Target, a DRBM domain-containing protein from Tulasnella sp. JGI-2019a: MPQADGFIQLIIPLTLLVTQPRWFTQVHNFAKRRWIDIHVVNVPEGPRHAEVWTSTIIIRDVRTDALVQCAGSMHSATGATKRSAQDAASYLALVALGVTQ

Starting design, an 81-residue minibinder: NPRARRIRRLAMRQEFRYQRRYIRRLAREYAGDRRVRRDVRRLRRRLRIFRRRLRNGTSAQAYRAFRRLMRLVSRVKRKLA

A model of the two together, with the target as the first chain:
Amino acid sequence: MPQADGFIQLIIPLTLLVTQPRWFTQVHNFAKRRWIDIHVVNVPEGPRHAEVWTSTIIIRDVRTDALVQCAGSMHSATGATKRSAQDAASYLALVALGVTQ
Amino acid sequence: NPRARRIRRLAMRQEFRYQRRYIRRLAREYAGDRRVRRDVRRLRRRLRIFRRRLRNGTSAQAYRAFRRLMRLVSRVKRKLA
Repeated sequence: MPQADGFIQLIIPLTLLVTQPRWFTQVHNFAKRRWIDIHVVNVPEGPRHAEVWTSTIIIRDVRTDALVQCAGSMHSATGATKRSAQDAASYLALVALGVTQ
Repeated sequence: NPRARRIRRLAMRQEFRYQRRYIRRLAREYAGDRRVRRDVRRLRRRLRIFRRRLRNGTSAQAYRAFRRLMRLVSRVKRKLA
């Protein structure tokens, strides 16, 4: 997997994602509590019968000094659906925020 | 990975437009505040660097510029809170 210019791409096994709480809900709860501001970009590519979704979560700002290193970070993941890609990207964002391992 | 690079640049272009709008609002709302005017000048400088790297730089150069912009945006927002 290519590592380019500080962009790190992680592949999360689908089995782990299916058996975990909905990670996007947790990222959303962080934003709702006003600890961070996020933006989500979802892009499908490929033929209709084999679309691959890429979800990118951007942490626009952080409202606590403990998380200032996360400002502007982007966390991307792919999946067969928009939801699965978004949940995987959310897991990566939560890892960066120090919320999960 | 050309796909990841393309999507990353798309996201950064969207973020550039969003932050430009925010910085313009900040300049208008706090036009009479000397301390905020200084911060707006710093933000505009970082925004210009980010735009140049998006247009003419590598993805890593653009991303580093984006991160520097966002750290400054976060600090300014905390001052105004």

The site spans target strands bearing V43, E45, T54, I58, R60 and M74, with neighbouring helix and loop residues. The binder meets it with helices 1 and 3. Nothing is measured in the lab: all structures and outcomes are computed predictions. Mutations always refer to the binder, and each variant is compared with its parent, the best design so far.

## Variant 1

Against the target, the N1Q/R6F/R78S variant is predicted to perform better than the starting design. Position 1 makes no steady contact before or after. R6F gives up a salt bridge to target E45, and R78S trades one with target D65 for a faint touch on target R63. These losses do not explain the gain. All three mutations carry forward.

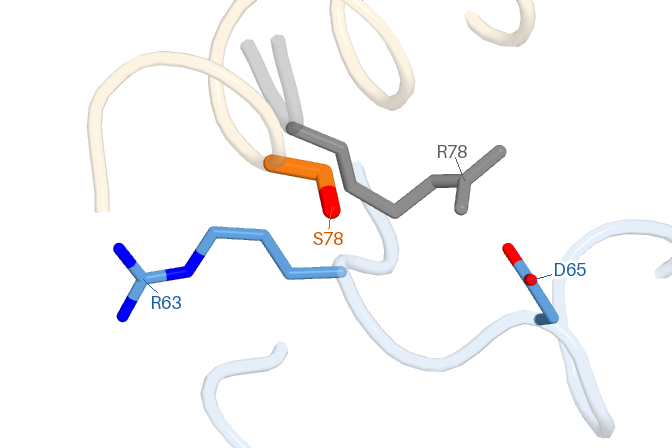
R78S beside target R63 and D65, with the old side chain gray, the new one orange and target residues blue. In every panel, a dashed line is a polar contact in that particular model; the text counts only contacts that most of the models share.

## Variant 2

The affinity prediction for F6R/I7V/S78R is a decline from the parent. The arginines restore the salt bridges to target E45 and D65, while V7 packs on target V43 as well as T54. Binder R3 loses its hydrogen bond to target T54. Restoring charge pairs is apparently not enough, and the parent stays.

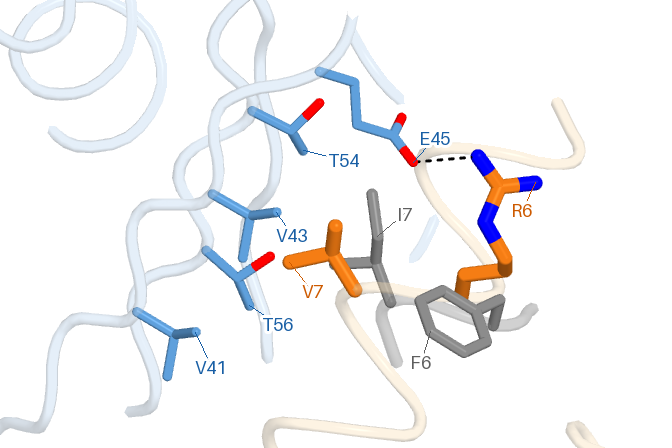
I7V and F6R with target V41, V43, E45, T54 and T56.

## Variant 3

With A4I/V73R, the design is modelled as a tighter binder than the parent. I4 brushes target T54, S76 and T78, where alanine made no steady contact. R73 lightly touches target D37 and R60 instead of D61. Binder R8 also gains packing and a backbone hydrogen bond at target M74, so the benefit may be indirect. Both mutations are kept.

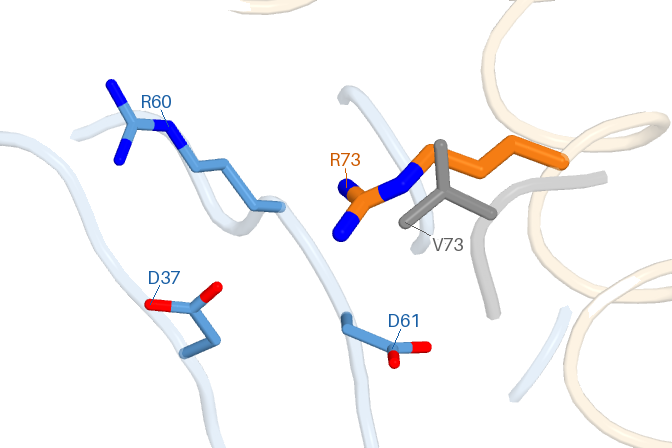
V73R with target D37, R60 and D61.

## Variant 4

The R3E/M12E/Y63D form is predicted to perform far worse than the parent. E3 loses arginine's salt bridge to target E45 and its hydrogen bonds to target V52 and T54. E12 still packs on target M74, but D63 loses tyrosine's packing and backbone hydrogen bond there. Acids plausibly suit neither the acidic E45 nor the nonpolar M74.

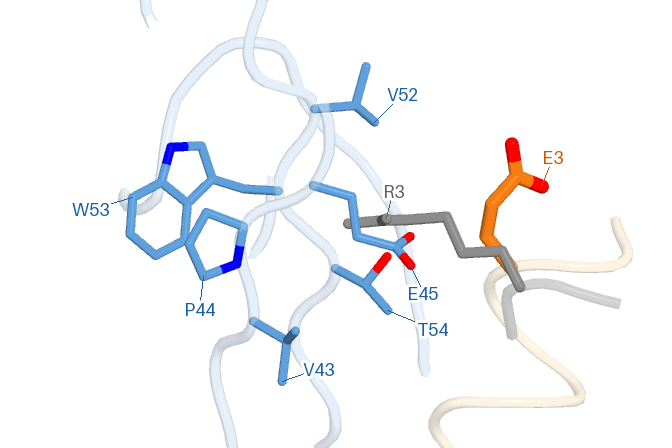
R3E with target V43, E45, V52 and T54.

## Variant 5

The E15G/F66W variant is expected to perform worse than the parent. Glycine removes the salt bridge to target R60 and the packing on target H39 and I58. W66 keeps phenylalanine's contacts with target I58 and G72, adding packing on R60 and a hydrogen bond to the G72 backbone. These additions may not repay the loss of glutamate.

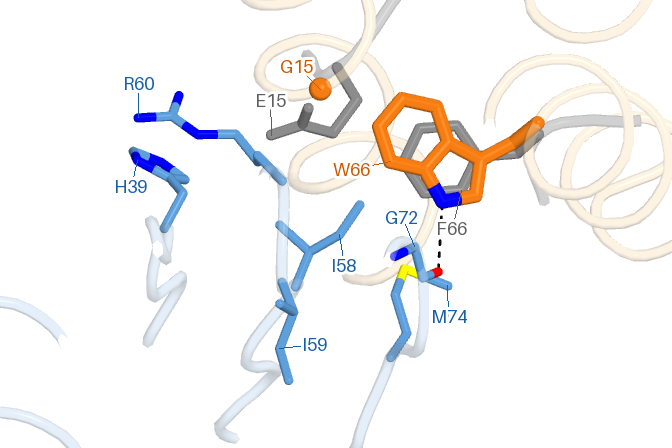
F66W and E15G with target H39, I58, R60, G72 and M74.

## Variant 6

For M12Y/R73W, computed affinity declines sharply from the parent. Y12 packs on target M74 as methionine did, while W73 loses arginine's light contacts. Binder Y63 loses its hold on target M74, which suggests that a ring at position 12 could displace it.

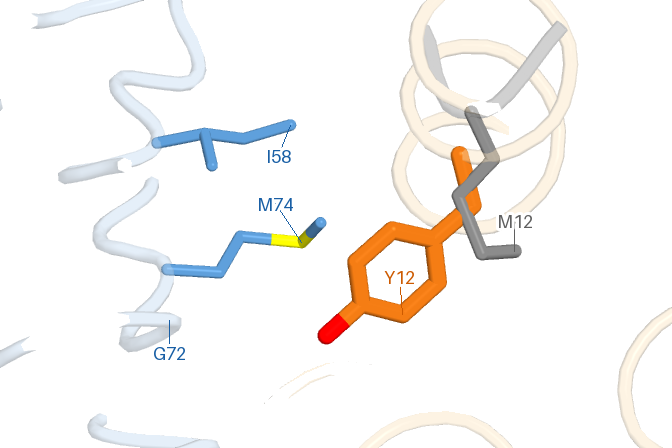
M12Y with target I58, G72 and M74.

## Variant 7

R8Y/Q19S/F66L yields a much looser predicted binder than the parent. Y8 preserves the packing and backbone hydrogen bond at target M74 and also reaches target F7. S19 loses a faint contact with target R60. L66 leaves target I58 and G72 and only grazes M74, so lost aromatic packing is a plausible cause.

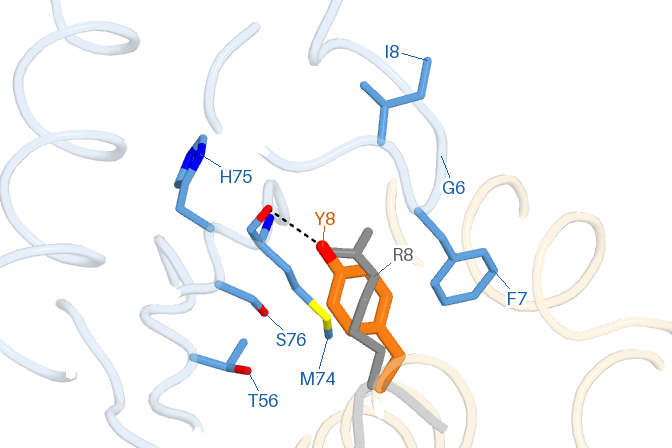
R8Y with target F7, T56, M74, H75 and S76.

## Variant 8

The R3Q/R71K form is predicted to perform on a par with the parent. Q3 replaces the salt bridge with hydrogen bonding and packing on target E45 and T54. K71, like arginine, only skims target Q69 and A71. A neutral hydrogen-bonding side chain seems adequate at position 3, but the parent is retained.

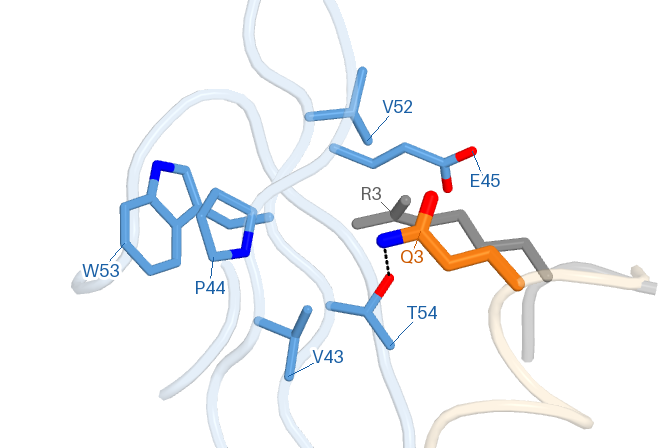
R3Q with target V43, E45, V52 and T54.

## Variant 9

The A11G/F66Y/R67W variant is predicted to perform far worse than the parent, and it cannot be placed confidently on the target. In the parent, A11 packs on target V41, F66 packs on target I58 and G72, and R67 hydrogen-bonds to the backbone of target Q69 and A71. Tryptophan is unlikely to reproduce that bonding, though any of the mutations could contribute.

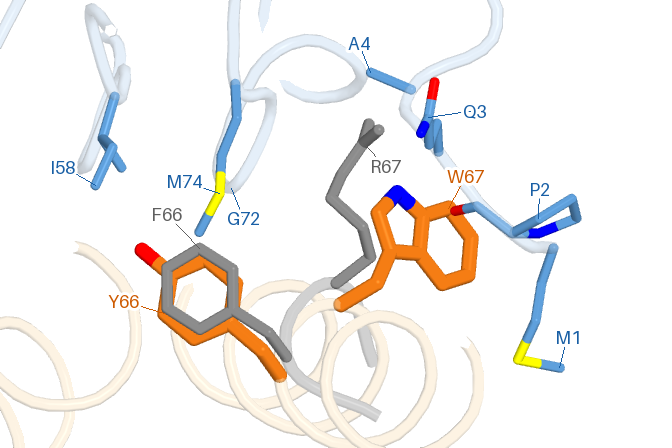
R67W and F66Y with target residues including I58, G72 and M74.

## Variant 10

Modelled affinity for L10H/A11E/R67H falls far below the parent's, with no reliable binding mode. L10 only grazed target V43. A11E, however, introduces a charge where a methyl group met target V41, and histidine may be too short to reach the backbone that R67 bound.

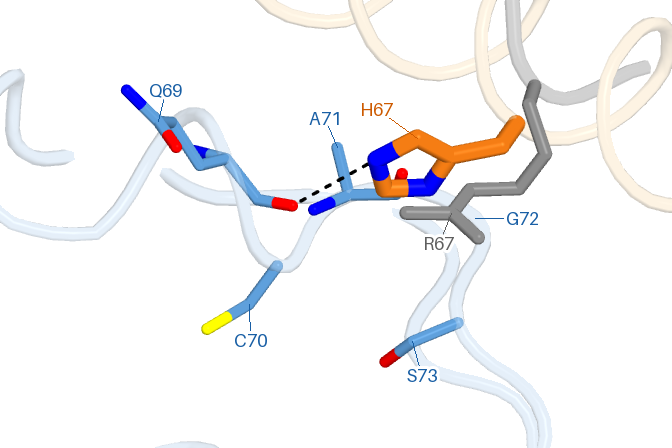
R67H with target Q69, C70, A71, G72 and S73.

## Variant 11

With R8L/E15W, the design is expected to bind much more loosely than the parent, and its position is uncertain. A leucine side chain cannot make R8's hydrogen bond to the target M74 backbone, and tryptophan cannot make E15's salt bridge to target R60. Either loss could matter.

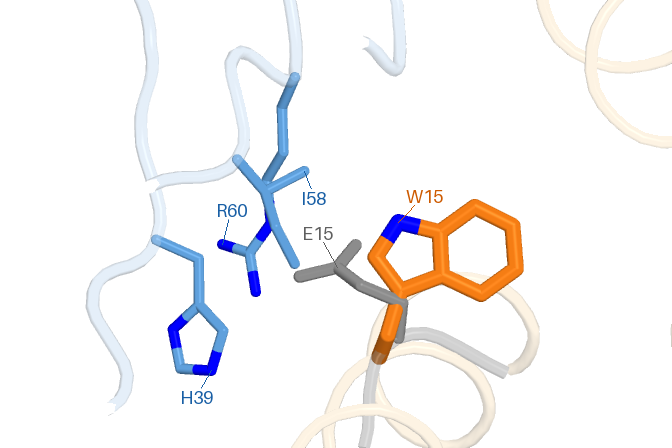
E15W laid onto the parent's pose, with target H39, I58 and R60.

## Variant 12

The R3T/I7Q form is predicted to perform worse than the parent. T3 makes only glancing contact with target E45 and T54, probably because it lacks the reach of arginine or glutamine. Q7 keeps isoleucine's packing on target V43 and T54 and adds a hydrogen bond to E45, which does not rescue the variant.

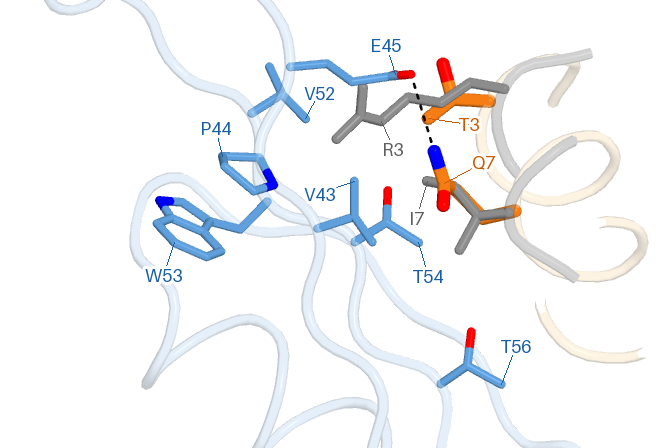
I7Q and R3T with target V43, E45, V52, T54 and T56.

## Variant 13

The E15G/R67H variant is computed to perform far worse than the parent, and no dependable pose emerges. It removes both the glutamate paired with target R60 and the arginine bonded to the backbone of target Q69 and A71. E15G still allowed a pose in variant 5, which points toward R67H, although the accompanying mutations differ.

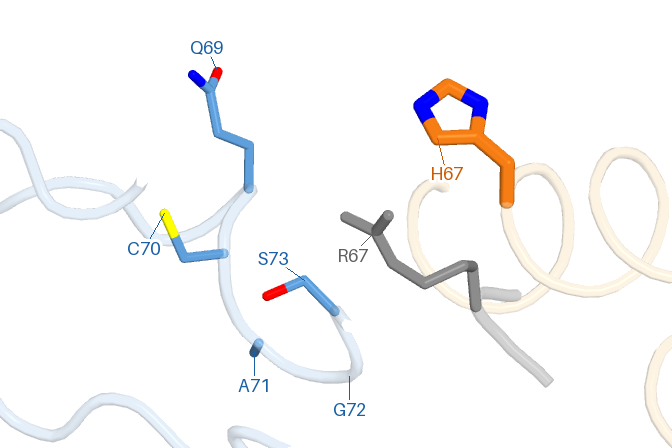
R67H beside target Q69, C70, A71, G72 and S73.

## Variant 14

The affinity prediction for R71Q/S74A shows no real departure from the parent. Q71 turns a faint contact into a hydrogen bond with the target Q69 backbone. A74, like serine, lightly touches target D61, V68 and A71. Both positions appear tolerant of these changes, and the parent stays.

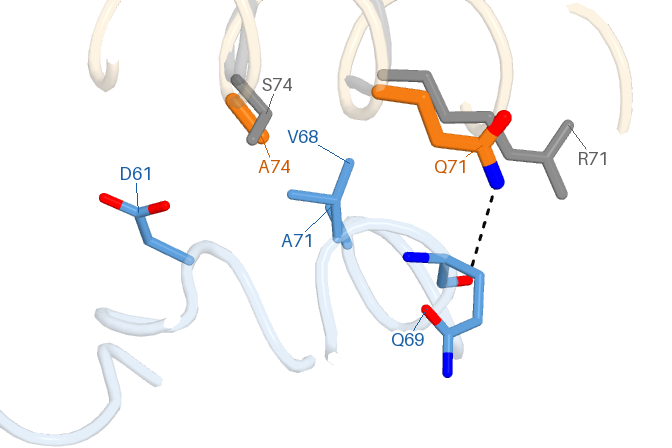
R71Q and S74A with target D61, V68, Q69 and A71.

## Variant 15

R3E/E15Y gives a far looser predicted binder than the parent, with no trustworthy placement. In the parent's pose, E3 would face the like-charged target E45, and Y15 would leave target R60 without its acidic partner. The combined loss of these salt bridges may unseat helix 1.

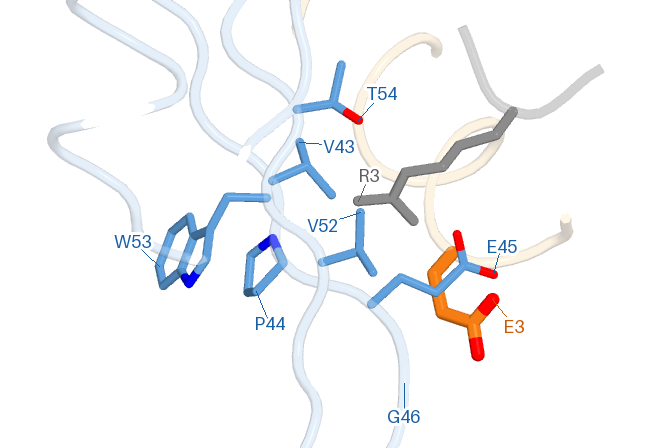
R3E laid onto the parent's pose, with target V43, E45, V52 and T54.

## Variant 16

The I7G/L10M/R73S form is expected to perform worse than the parent. G7 gives up packing on target V43 and T54, while M10 and binder F6 now pack on V43. S73 loses arginine's light contacts. The neighbours may only partly replace the missing side chain, and glycine may also loosen the helix.

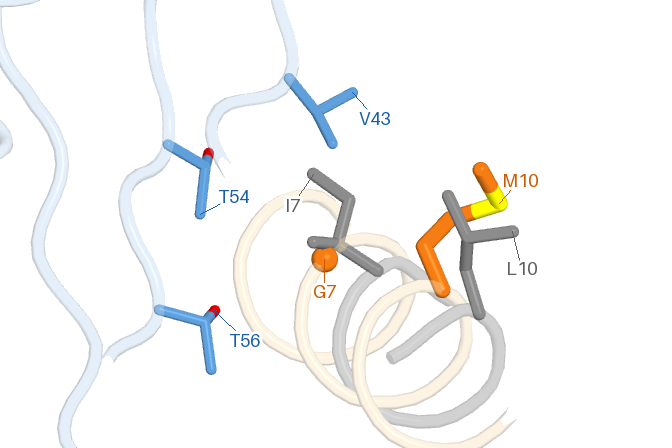
I7G and L10M with target V43, T54 and T56.

## Variant 17

The I7V/S78R variant is predicted to perform better than the parent. V7 preserves packing on target V43 and T54. R78 packs and forms a salt bridge with target D65, where serine had no steady contact, and binder I4 now packs on target T78. The same pair accompanied F6R in variant 2, so F6R may have caused that decline, though the parents also differ. Both mutations carry forward.

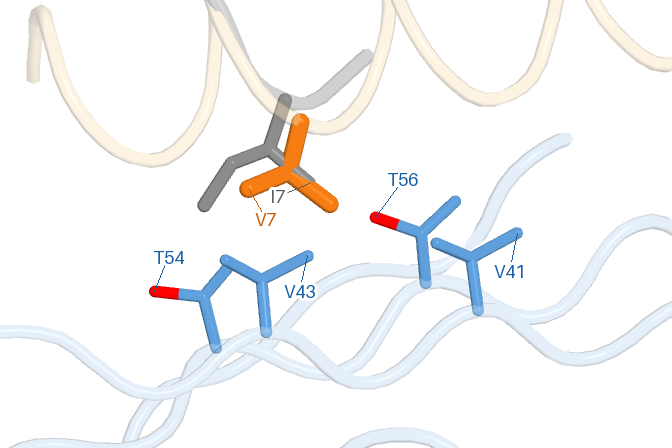
I7V with target V41, V43, T54 and T56.

## Variant 18

For Y18A/R73Q, modelled affinity drops steeply from the parent. A18 loses tyrosine's packing on target R60, a side chain well suited to lying against an aromatic ring. Q73 still brushes target R60 and D61 but no longer D37. Binder K77 also comes close to the like-charged target R63. The lost ring is a plausible cause, but it is not tested alone.

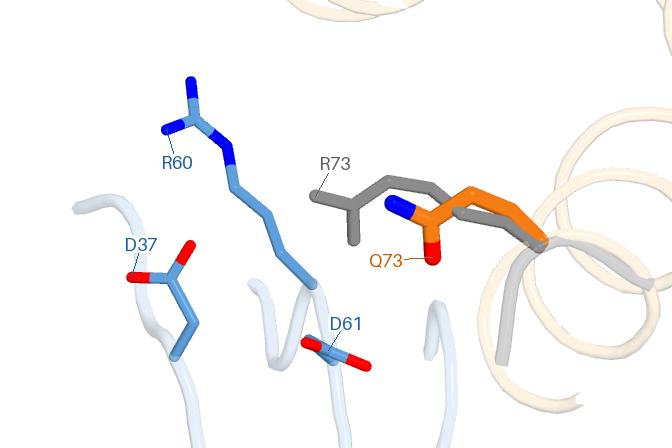
R73Q with target D37, R60 and D61.

## The final design and what the target favors

The best design overall is variant 17: QPRIRFVRRLAMRQEFRYQRRYIRRLAREYAGDRRVRRDVRRLRRRLRIFRRRLRNGTSAQAYRAFRRLMRLRSRVKRKLA

It differs from the start by N1Q, A4I, R6F, I7V and V73R. It is predicted to bind far better than the start, and its interface is modelled with confidence.

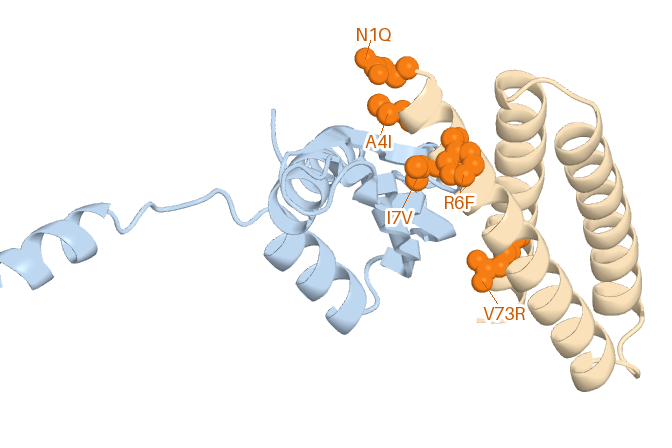
The final complex, with the target pale blue, the binder pale orange and side chains that differ from the start as orange spheres.

Every variant combines mutations, so preferences at single positions are inferences. On helix 1, the predictions favor a long hydrogen-bond donor at position 3, arginine or glutamine, facing target E45 and T54. They favor valine or isoleucine at 7 on target V43 and T54, and alanine at 11 on target V41. Binder E15 and Y18 supply an acid and a ring for target R60, while binder R8 and M12 engage target M74.

On helix 3, they favor Y63 on target M74, F66 on target I58 and G72, and R67 bonded to the backbone of target Q69 and A71. Binder M70 packs on target R60 and G72, and binder K77 and R78 pair with target D61 and D65. Binder I4, F6 and R73 belong to the favored design, although their sparse contacts do not fully explain why.

The predictions disfavor acids at binder positions 3, 11, 12 and 63, glycine at 7, 11 or 15, and the tested replacements of E15, Y18, F66 and R67. An added salt bridge or hydrogen bond does not by itself ensure a predicted gain.